# Reshaping a minibinder for a bacterial nucleotidyl transferase domain protein

The surface we were covering ran along a helix and onto the neighbouring strands and loops, with hydrophobic side chains lying among many acidic ones. It belonged to a bacterial polymerase nucleotidyl transferase domain-containing protein. All structures and binding changes here came from computer prediction, not from experiment.

Here is the target sequence: MDIPDTKRKALEIFISKLKAEVGDKLLGIYLFGSTAKGEVTPQSDIDVLVVYSDMAEEELLKVISDIGFQIACDLGELIEPVVMSKEEYESSLGSSPFLWEVLRFGVPLFTKRK

And here is the 82-residue minibinder we started from: MLFRRLRRLSKRELDYWRYYAQKVIEFIEEREENGKSDPAAEILQEIRDALEILSSTSSDEESEIAIYKLAKLIKRFLRLLQ

Structure prediction before any mutation:
Amino acid sequence: MDIPDTKRKALEIFISKLKAEVGDKLLGIYLFGSTAKGEVTPQSDIDVLVVYSDMAEEELLKVISDIGFQIACDLGELIEPVVMSKEEYESSLGSSPFLWEVLRFGVPLFTKRK
Amino acid sequence: MLFRRLRRLSKRELDYWRYYAQKVIEFIEEREENGKSDPAAEILQEIRDALEILSSTSSDEESEIAIYKLAKLIKRFLRLLQ
């Protein structure tokens, strides 16, 4: 993965902490945007899609914001999340140009088996 | 990442930045408690003002303006951490 070192470290920490906090309710994490395309600058944000189930969206957003703030403090990287519940993900597969672009051109960072 | 796409920011985007801004406030207030004038104090007041607007408004336009300001303030704050 041809990504600047600090952004790669930020993604590794994000994945690890989110898996630890969300557990089996975490269904997927996808990198998209300029970082996924290798068109990154030092000022570029890191765009991620997080797919989840069986928890309140508010709870997930609080977890992600806490992790994101820690990473910003430690590494100076800003992570910008988009979240989708399982239901939204499934209903969007047939209708969302955004989701099609993420799945076609993005980088799957984590996908839950079964 | 896009702050604006085709239309107004979604509630989840507003909620995310609101929670993030609360973490920034807590961080700055902890530094102020250590007895030193914080160069981020102006940023803190602007963040508080934007959060007040978000909590009190029913206008989608006013909310959109406030969250745009929050995103800019957060990025400015992060540069101070460097």

The binder laid its second helix across the target's helix, while its fourth helix sat beside the target's Ala72 and Leu78. A script chose the mutations, and each variant was compared with the template, meaning the best design up to that point.

## 1. M1P

With M1P, affinity for the target was predicted to stay put. The binder's first residue, in a loop, had rested against target Glu80, and proline rested against Asp47 instead. Neither side chain can pair with an acid, so this was probably one loose contact traded for another.

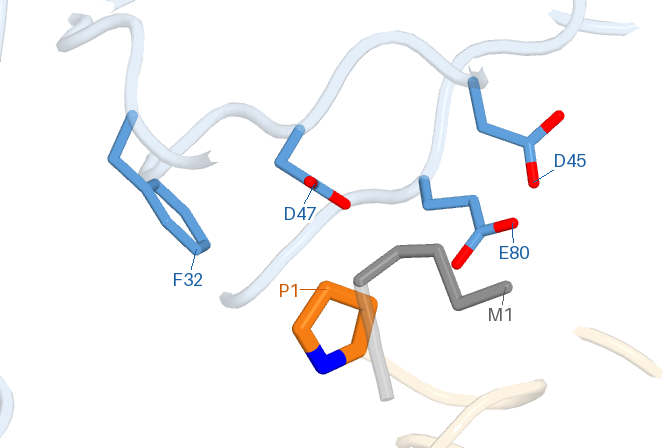
M1P near target Asp47 and Glu80, with the old side chain in gray, the new one in orange and target residues in blue. Here and below, any dashes link polar atoms that lie close in one sampled model; the text goes by what most predictions agree on, which may be fewer bonds.

## 2. D15F+Y16I

In the D15F+Y16I variant, predicted recognition of the target was about equal to the template's. On the binder's second helix, Asp15 had only grazed target Leu61, whereas phenylalanine lay against Glu58, Leu61 and Lys62. The smaller Ile16 kept target Leu61 and Pro81 but gave up Ile64, Ser65 and tyrosine's hydrogen bond to the Ile79 backbone. Gain and loss may have cancelled.

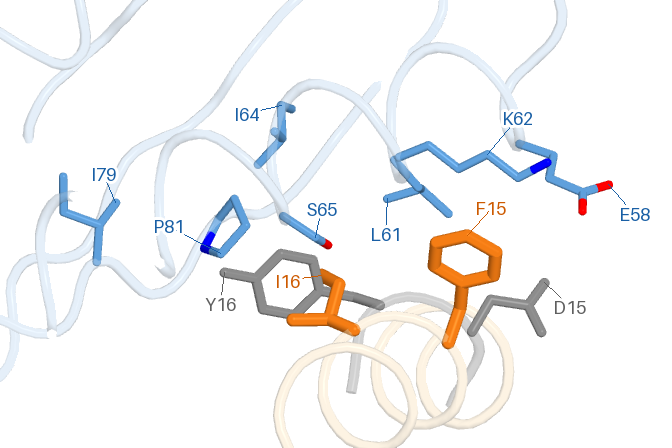
D15F+Y16I beside target Glu58, Leu61, Ile64 and Pro81.

## 3. R12E

Upon R12E, the modelled complex formed about as readily. From a binder loop, Arg12 had made salt bridges to target Glu57 and Glu88 and a hydrogen bond to the Val83 backbone. Glutamate lost these and put a like charge near Glu57, though it also touched Leu61. The contacts did not explain why this cost so little.

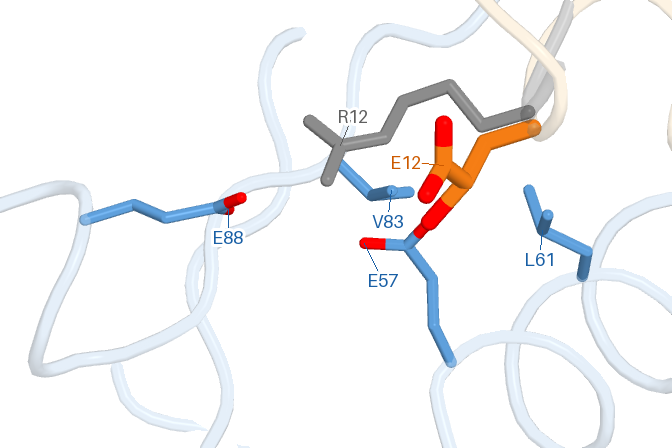
R12E near target Glu57, Leu61, Val83 and Glu88.

## 4. M1P+K23L

With M1P+K23L, the predicted association seemed to hold. Pro1 hardly reached target Asp47. On the second helix, Leu23 lost lysine's salt bridge to target Asp66 but still leaned on Asp66 and Phe69. Lysine has a long hydrocarbon stem, and I would infer that leucine stood in for it adequately.

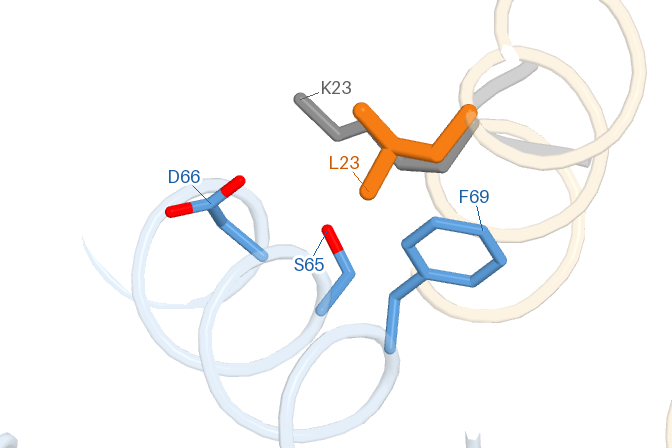
K23L beside target Ser65, Asp66 and Phe69.

## 5. Y16M+Q82Y

The binder with Y16M+Q82Y was predicted to fall far short of the template. No reliable placement on the target emerged, so we had no new contacts to read. Flexible methionine may have filled Tyr16's place among target Leu61, Ile64 and Pro81 poorly. But the binder's terminal Gln82, which had brushed target Gly76, also became bulkier, and either mutation could have been responsible.

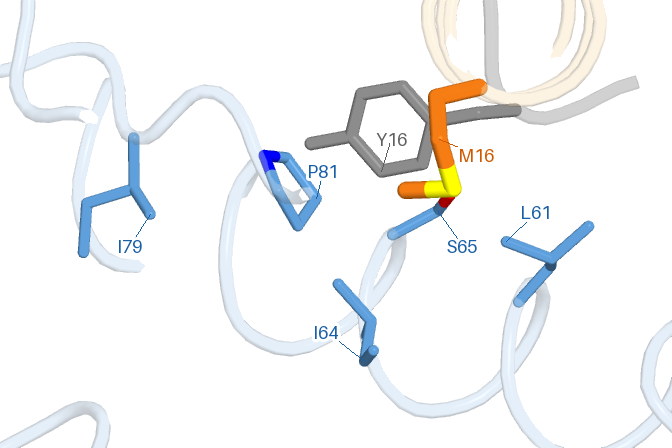
Y16M with target Leu61, Ile64, Ser65 and Pro81.

## 6. K75G

After K75G, affinity was expected to remain about where it was. Lys75, on the binder's fourth helix, had paired with target Asp45 and lain against target Leu78. Glycine made no lasting contact, so lysine's interactions apparently added little, as is common for exposed salt bridges that compete with water.

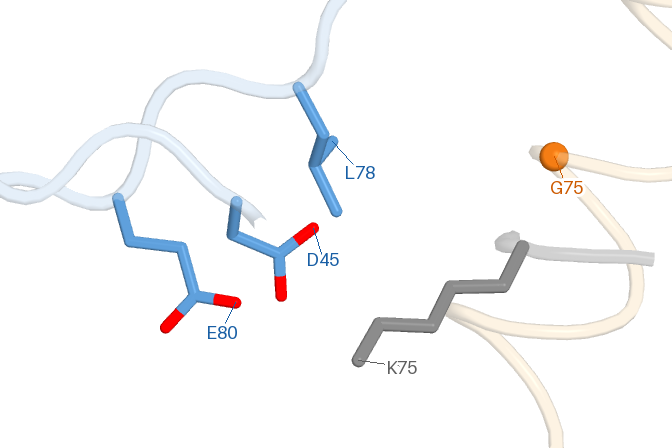
K75G near target Asp45, Leu78 and Glu80.

## 7. K75L

In the K75L variant, computed recognition was level with the template's. Leucine kept the contact with target Leu78 but could not pair with Asp45. The binder also shifted, taking its Phe77 off target Phe69 and its Leu81 off Cys73. A hydrophobic side chain at position 75 seemed to offer no net advantage.

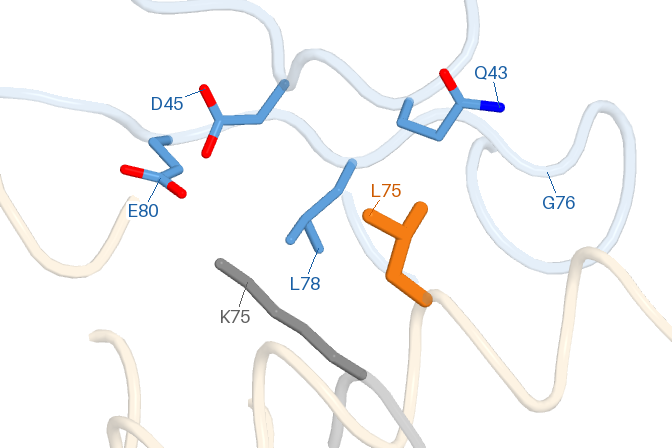
K75L near target Asp45, Gly76 and Leu78.

## 8. K23E+L81Y

Upon K23E+L81Y, the complex was predicted to form far less readily. The binder found no dependable position. Glutamate at 23 would face target Asp66, turning attraction into repulsion, and tyrosine might crowd the spot where the fourth helix's Leu81 had met target Cys73. Both explanations were plausible, and we could not separate them.

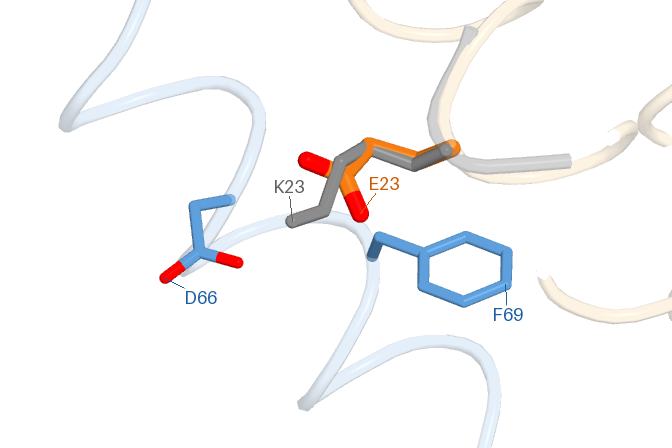
K23E with target Asp66 and Phe69.

## 9. M1V+F27G

With M1V+F27G, the predicted association deteriorated sharply. The binding arrangement became uncertain. Met1 had touched target Glu80, but that position had already tolerated proline, so my suspicion fell on F27G. Glycine removed a ring that had covered target Phe69, and it could also have weakened the binder's second helix. Neither mutation was tested alone.

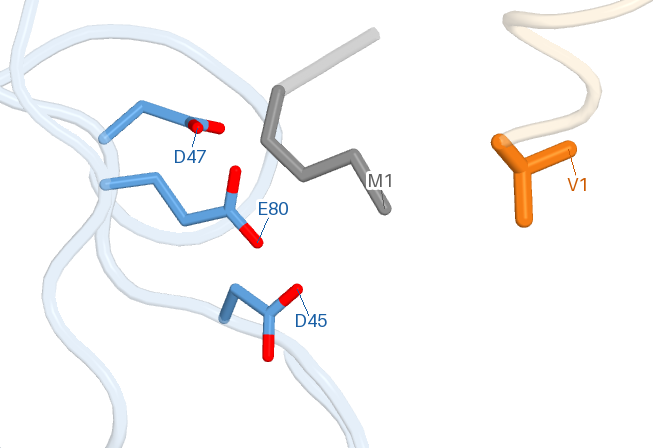
M1V near target Asp45, Asp47 and Glu80, with the variant laid onto the earlier design's pose.

## 10. R12E+L78M

The binder with R12E+L78M roughly matched the template in predicted binding. Glu12 again replaced arginine's salt bridges with a like charge near target Glu57. On the fourth helix, Met78 kept target Ala72 but lost the contact that the binder's leucine had made with the target's own Leu78. The contacts gave no clear reason why these losses were tolerated.

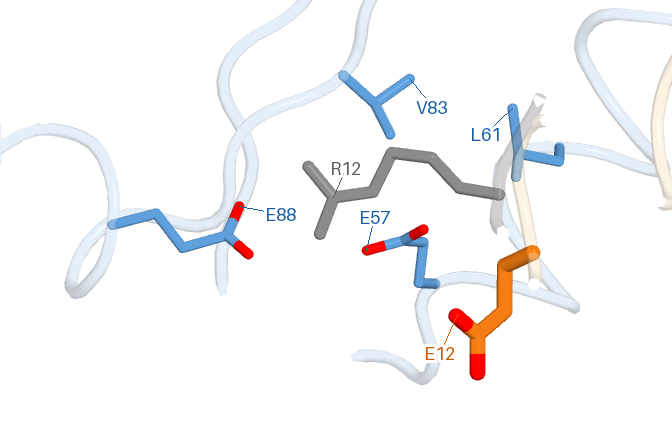
R12E with target Glu57, Val83 and Glu88.

## 11. Y16F+K75R

With Y16F+K75R, affinity was predicted to increase. Phe16 stayed against target Ile64, Ser65 and Pro81, without tyrosine's Leu61 contact or its hydrogen bond to the Ile79 backbone. Arg75 kept target Asp45 and Leu78 and added a salt bridge to Glu80.

Phenylalanine has no hydroxyl to strip of water, and arginine's broad charged tip can span neighbouring acids. Either could have helped. We carried both forward in the new template.

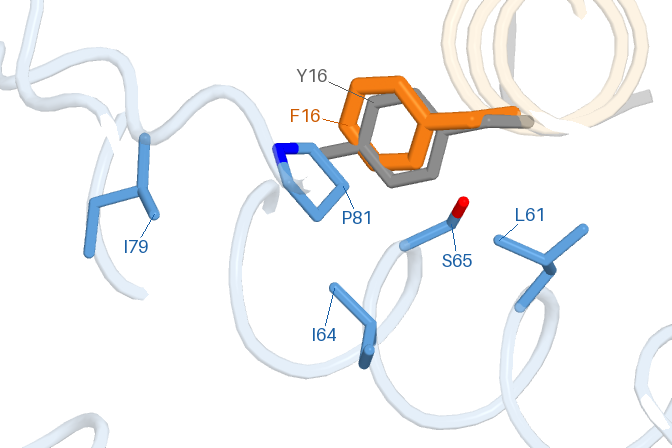
Y16F among target Leu61, Ile64, Ser65, Ile79 and Pro81.

## 12. E13H+Y19N

In the E13H+Y19N variant, predicted recognition improved over the template. The binder's loop residue Glu13 had made no lasting contact, whereas histidine lay against target Val82 and hydrogen-bonded to the Val83 backbone. On the second helix, Tyr19 had covered target Glu58, Leu61 and Lys62, with a hydrogen bond to Glu58. The shorter asparagine bonded to Ser65 and Asp66 instead.

Binder Arg8 also gained salt bridges to target Asp47 and Glu80, although binder Asp15 came near the like-charged Glu58. Shedding an acid and adding well-placed hydrogen bonds plausibly suited this surface, but the credit belonged to the pair. This variant became the template.

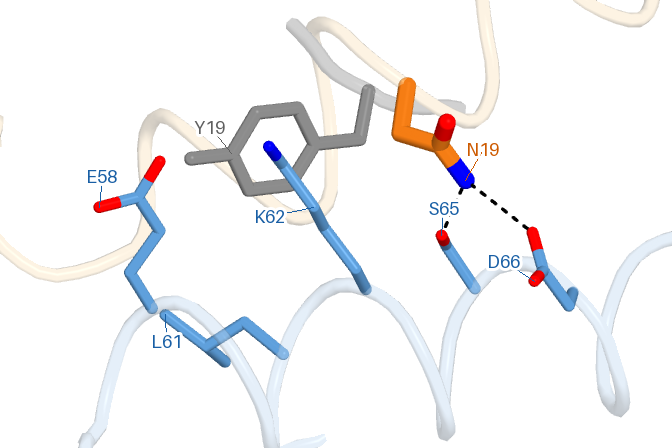
Y19N beside target Glu58, Lys62, Ser65 and Asp66.

## 13. H13Y+W17L

Upon H13Y+W17L, the modelled complex formed much less readily. Tyr13 lost histidine's hold on target Val82 and Val83 and only skimmed Glu80. On the second helix, Trp17 had lain against target Glu80, while leucine made no stable contact. Binder Arg7 took over Arg8's salt bridges. Together, the mutations appeared to loosen the grip on the target's strand.

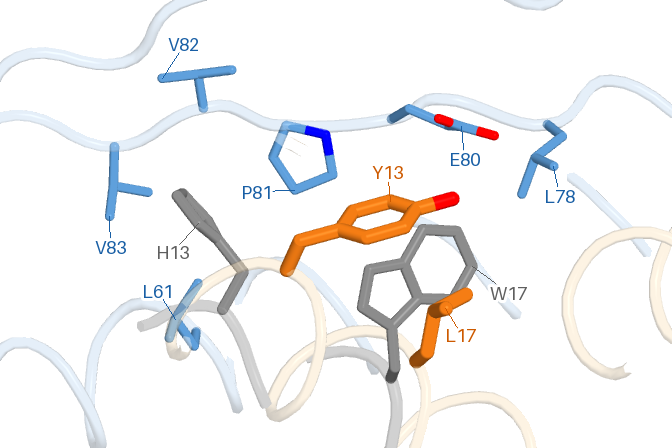
H13Y+W17L near target Glu80, Val82 and Val83.

## 14. R4Y+F77V

With R4Y+F77V, the association seemed to weaken in the prediction. Arg4, on the binder's first helix, had touched target Phe32 and Phe98, and tyrosine kept only Phe32. On the fourth helix, valine lost Phe77's light touch on target Phe69. Binder Phe27 and Leu78 also lost contact with target Cys73 and Leu78, respectively. Shrinking Phe77 may have unsettled its neighbours, though the lost positive charge could have mattered too.

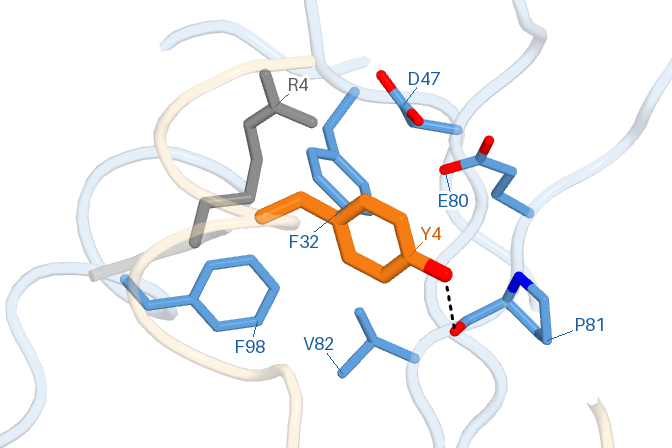
R4Y near target Phe32, Asp47, Glu80 and Phe98.

## 15. L78I

The binder with L78I was predicted to outbind the template. Leucine had met target Ala72 and Leu78. Isoleucine kept both and reached Gly76, while binder Phe77 settled against target Phe69. The two side chains are isomers, so shape was the likely reason: branching closer to the backbone seemed to fit where the target's helix gave way to a loop. We kept L78I in the template.

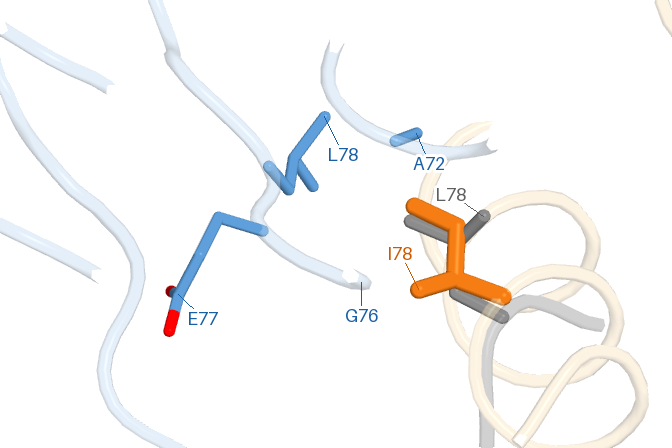
L78I against target Ala72, Gly76 and Leu78.

## 16. V24A

After V24A, affinity was expected to decrease. Val24, on the binder's second helix, had pressed against target Phe69, and alanine scarcely reached it. Binder Asn19 also lost contact with target Lys62. This single mutation suggested that even a small gap in the hydrophobic cover over Phe69 was costly.

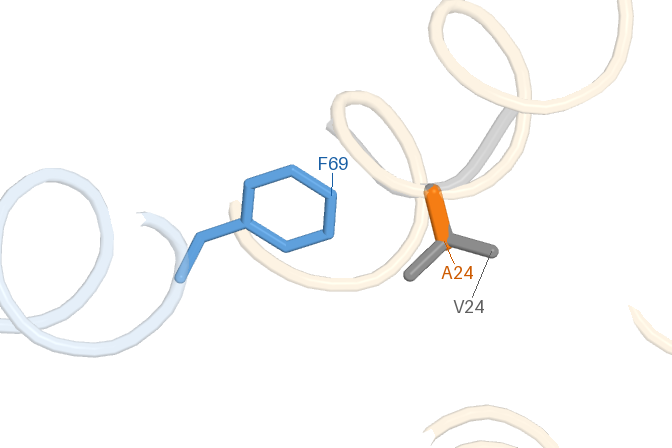
V24A beside target Phe69.

## 17. K23N+I78L

In the K23N+I78L variant, computed recognition was far poorer than the template's. Asn23 still touched target Phe69, but a hydrogen bond replaced the salt bridge to Asp66. The restored leucine at 78 met only target Ala72, and the binder's Arg12 and His13 lost their bonds to the Val83 backbone.

Undoing L78I presumably explained part of the drop. Since leucine had been tolerated at 23, any further cost more likely came from asparagine's short, polar side chain than from the missing charge alone.

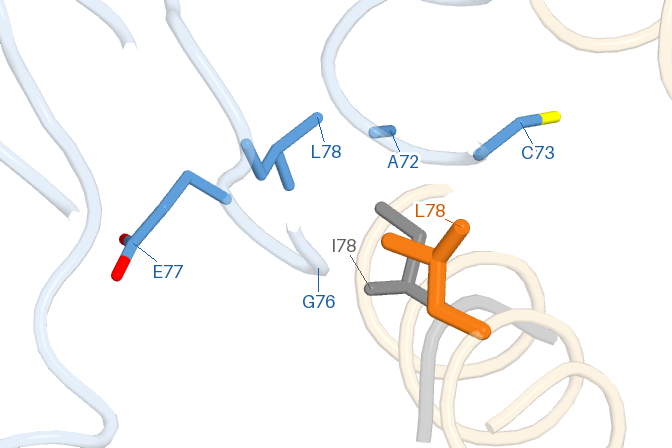
I78L near target Ala72, Gly76 and Leu78.

## 18. Y20M

Upon Y20M, the complex was predicted to form less readily. Tyr20, on the binder's second helix, had lain across target Ser65, Gly68, Phe69 and Leu78, hydrogen-bonding to the Gly68 backbone. Methionine lost that bond and the Leu78 contact. Glycine leaves an opening on a helix surface, which a flat ring with a hydroxyl probably filled better than a flexible chain.

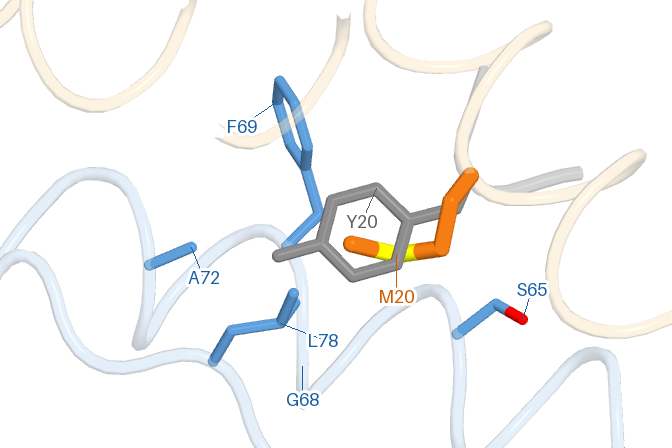
Y20M against target Ser65, Gly68, Phe69 and Leu78.

## 19. L81I

With L81I, the modelled association seemed to hold. At the end of the binder's fourth helix, isoleucine touched target Cys73 just as leucine had. Branching appeared to matter less here than at position 78, and the template kept leucine.

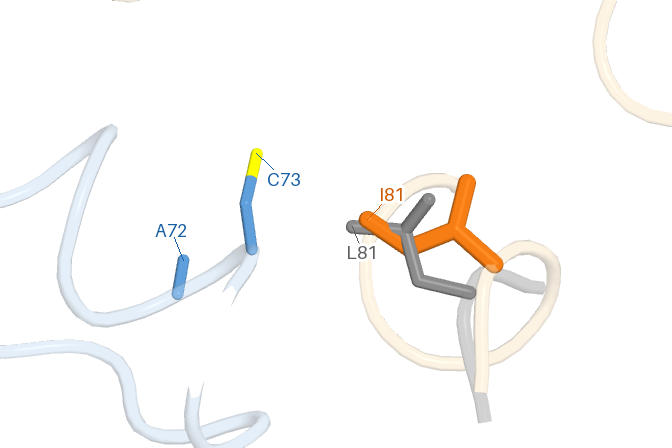
L81I beside target Ala72 and Cys73.

## What the predictions favored

The best design carried E13H+Y16F+Y19N+K75R+L78I. It was predicted to bind far better than the starting design, and its interface was modelled with confidence.

Here is its sequence: MLFRRLRRLSKRHLDFWRNYAQKVIEFIEEREENGKSDPAAEILQEIRDALEILSSTSSDEESEIAIYKLAKLIRRFIRLLQ

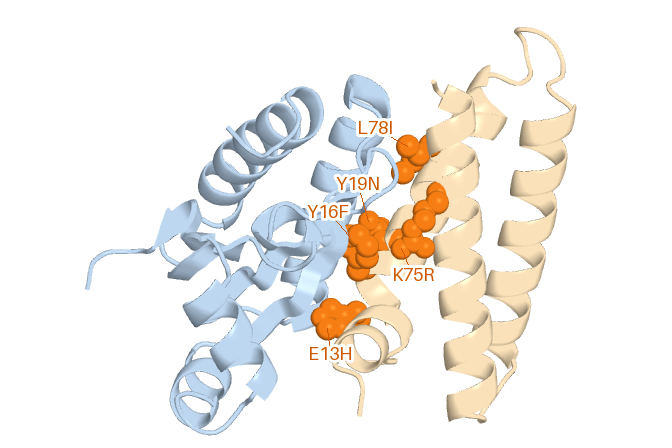
The final complex, with the target in pale blue, the binder in pale orange and side chains that differ from the start as orange spheres.

So what did this target want? The predictions favored close hydrophobic cover from its Phe69 across to Ala72 and Leu78. The clearest evidence was for binder Tyr20 over target Gly68, Val24 against Phe69, and Ile78 by Ala72 and Gly76. Binder Phe27, Phe77 and Leu81 completed that patch, and Phe16 covered target Ile64 and Pro81.

Around it, the favored polar groups arrived in pairs of mutations, so their individual worth was less certain: binder His13 at the target's Val83 backbone, Asn19 at Ser65 and Asp66, and Arg75 between Asp45 and Glu80. Binder position 23 accepted lysine or leucine, both able to lay hydrocarbon against target Phe69. Salt bridges alone were a poor guide, since those of the binder's Arg12 and Lys75 could be lost from the starting design with little predicted effect.

The predictions argued most directly against shrinking binder Val24 or replacing Tyr20's ring with a flexible chain. On the weaker evidence of paired mutations, they also discouraged trimming Trp17, Phe27 or Phe77, and putting an acidic or short polar side chain at position 23.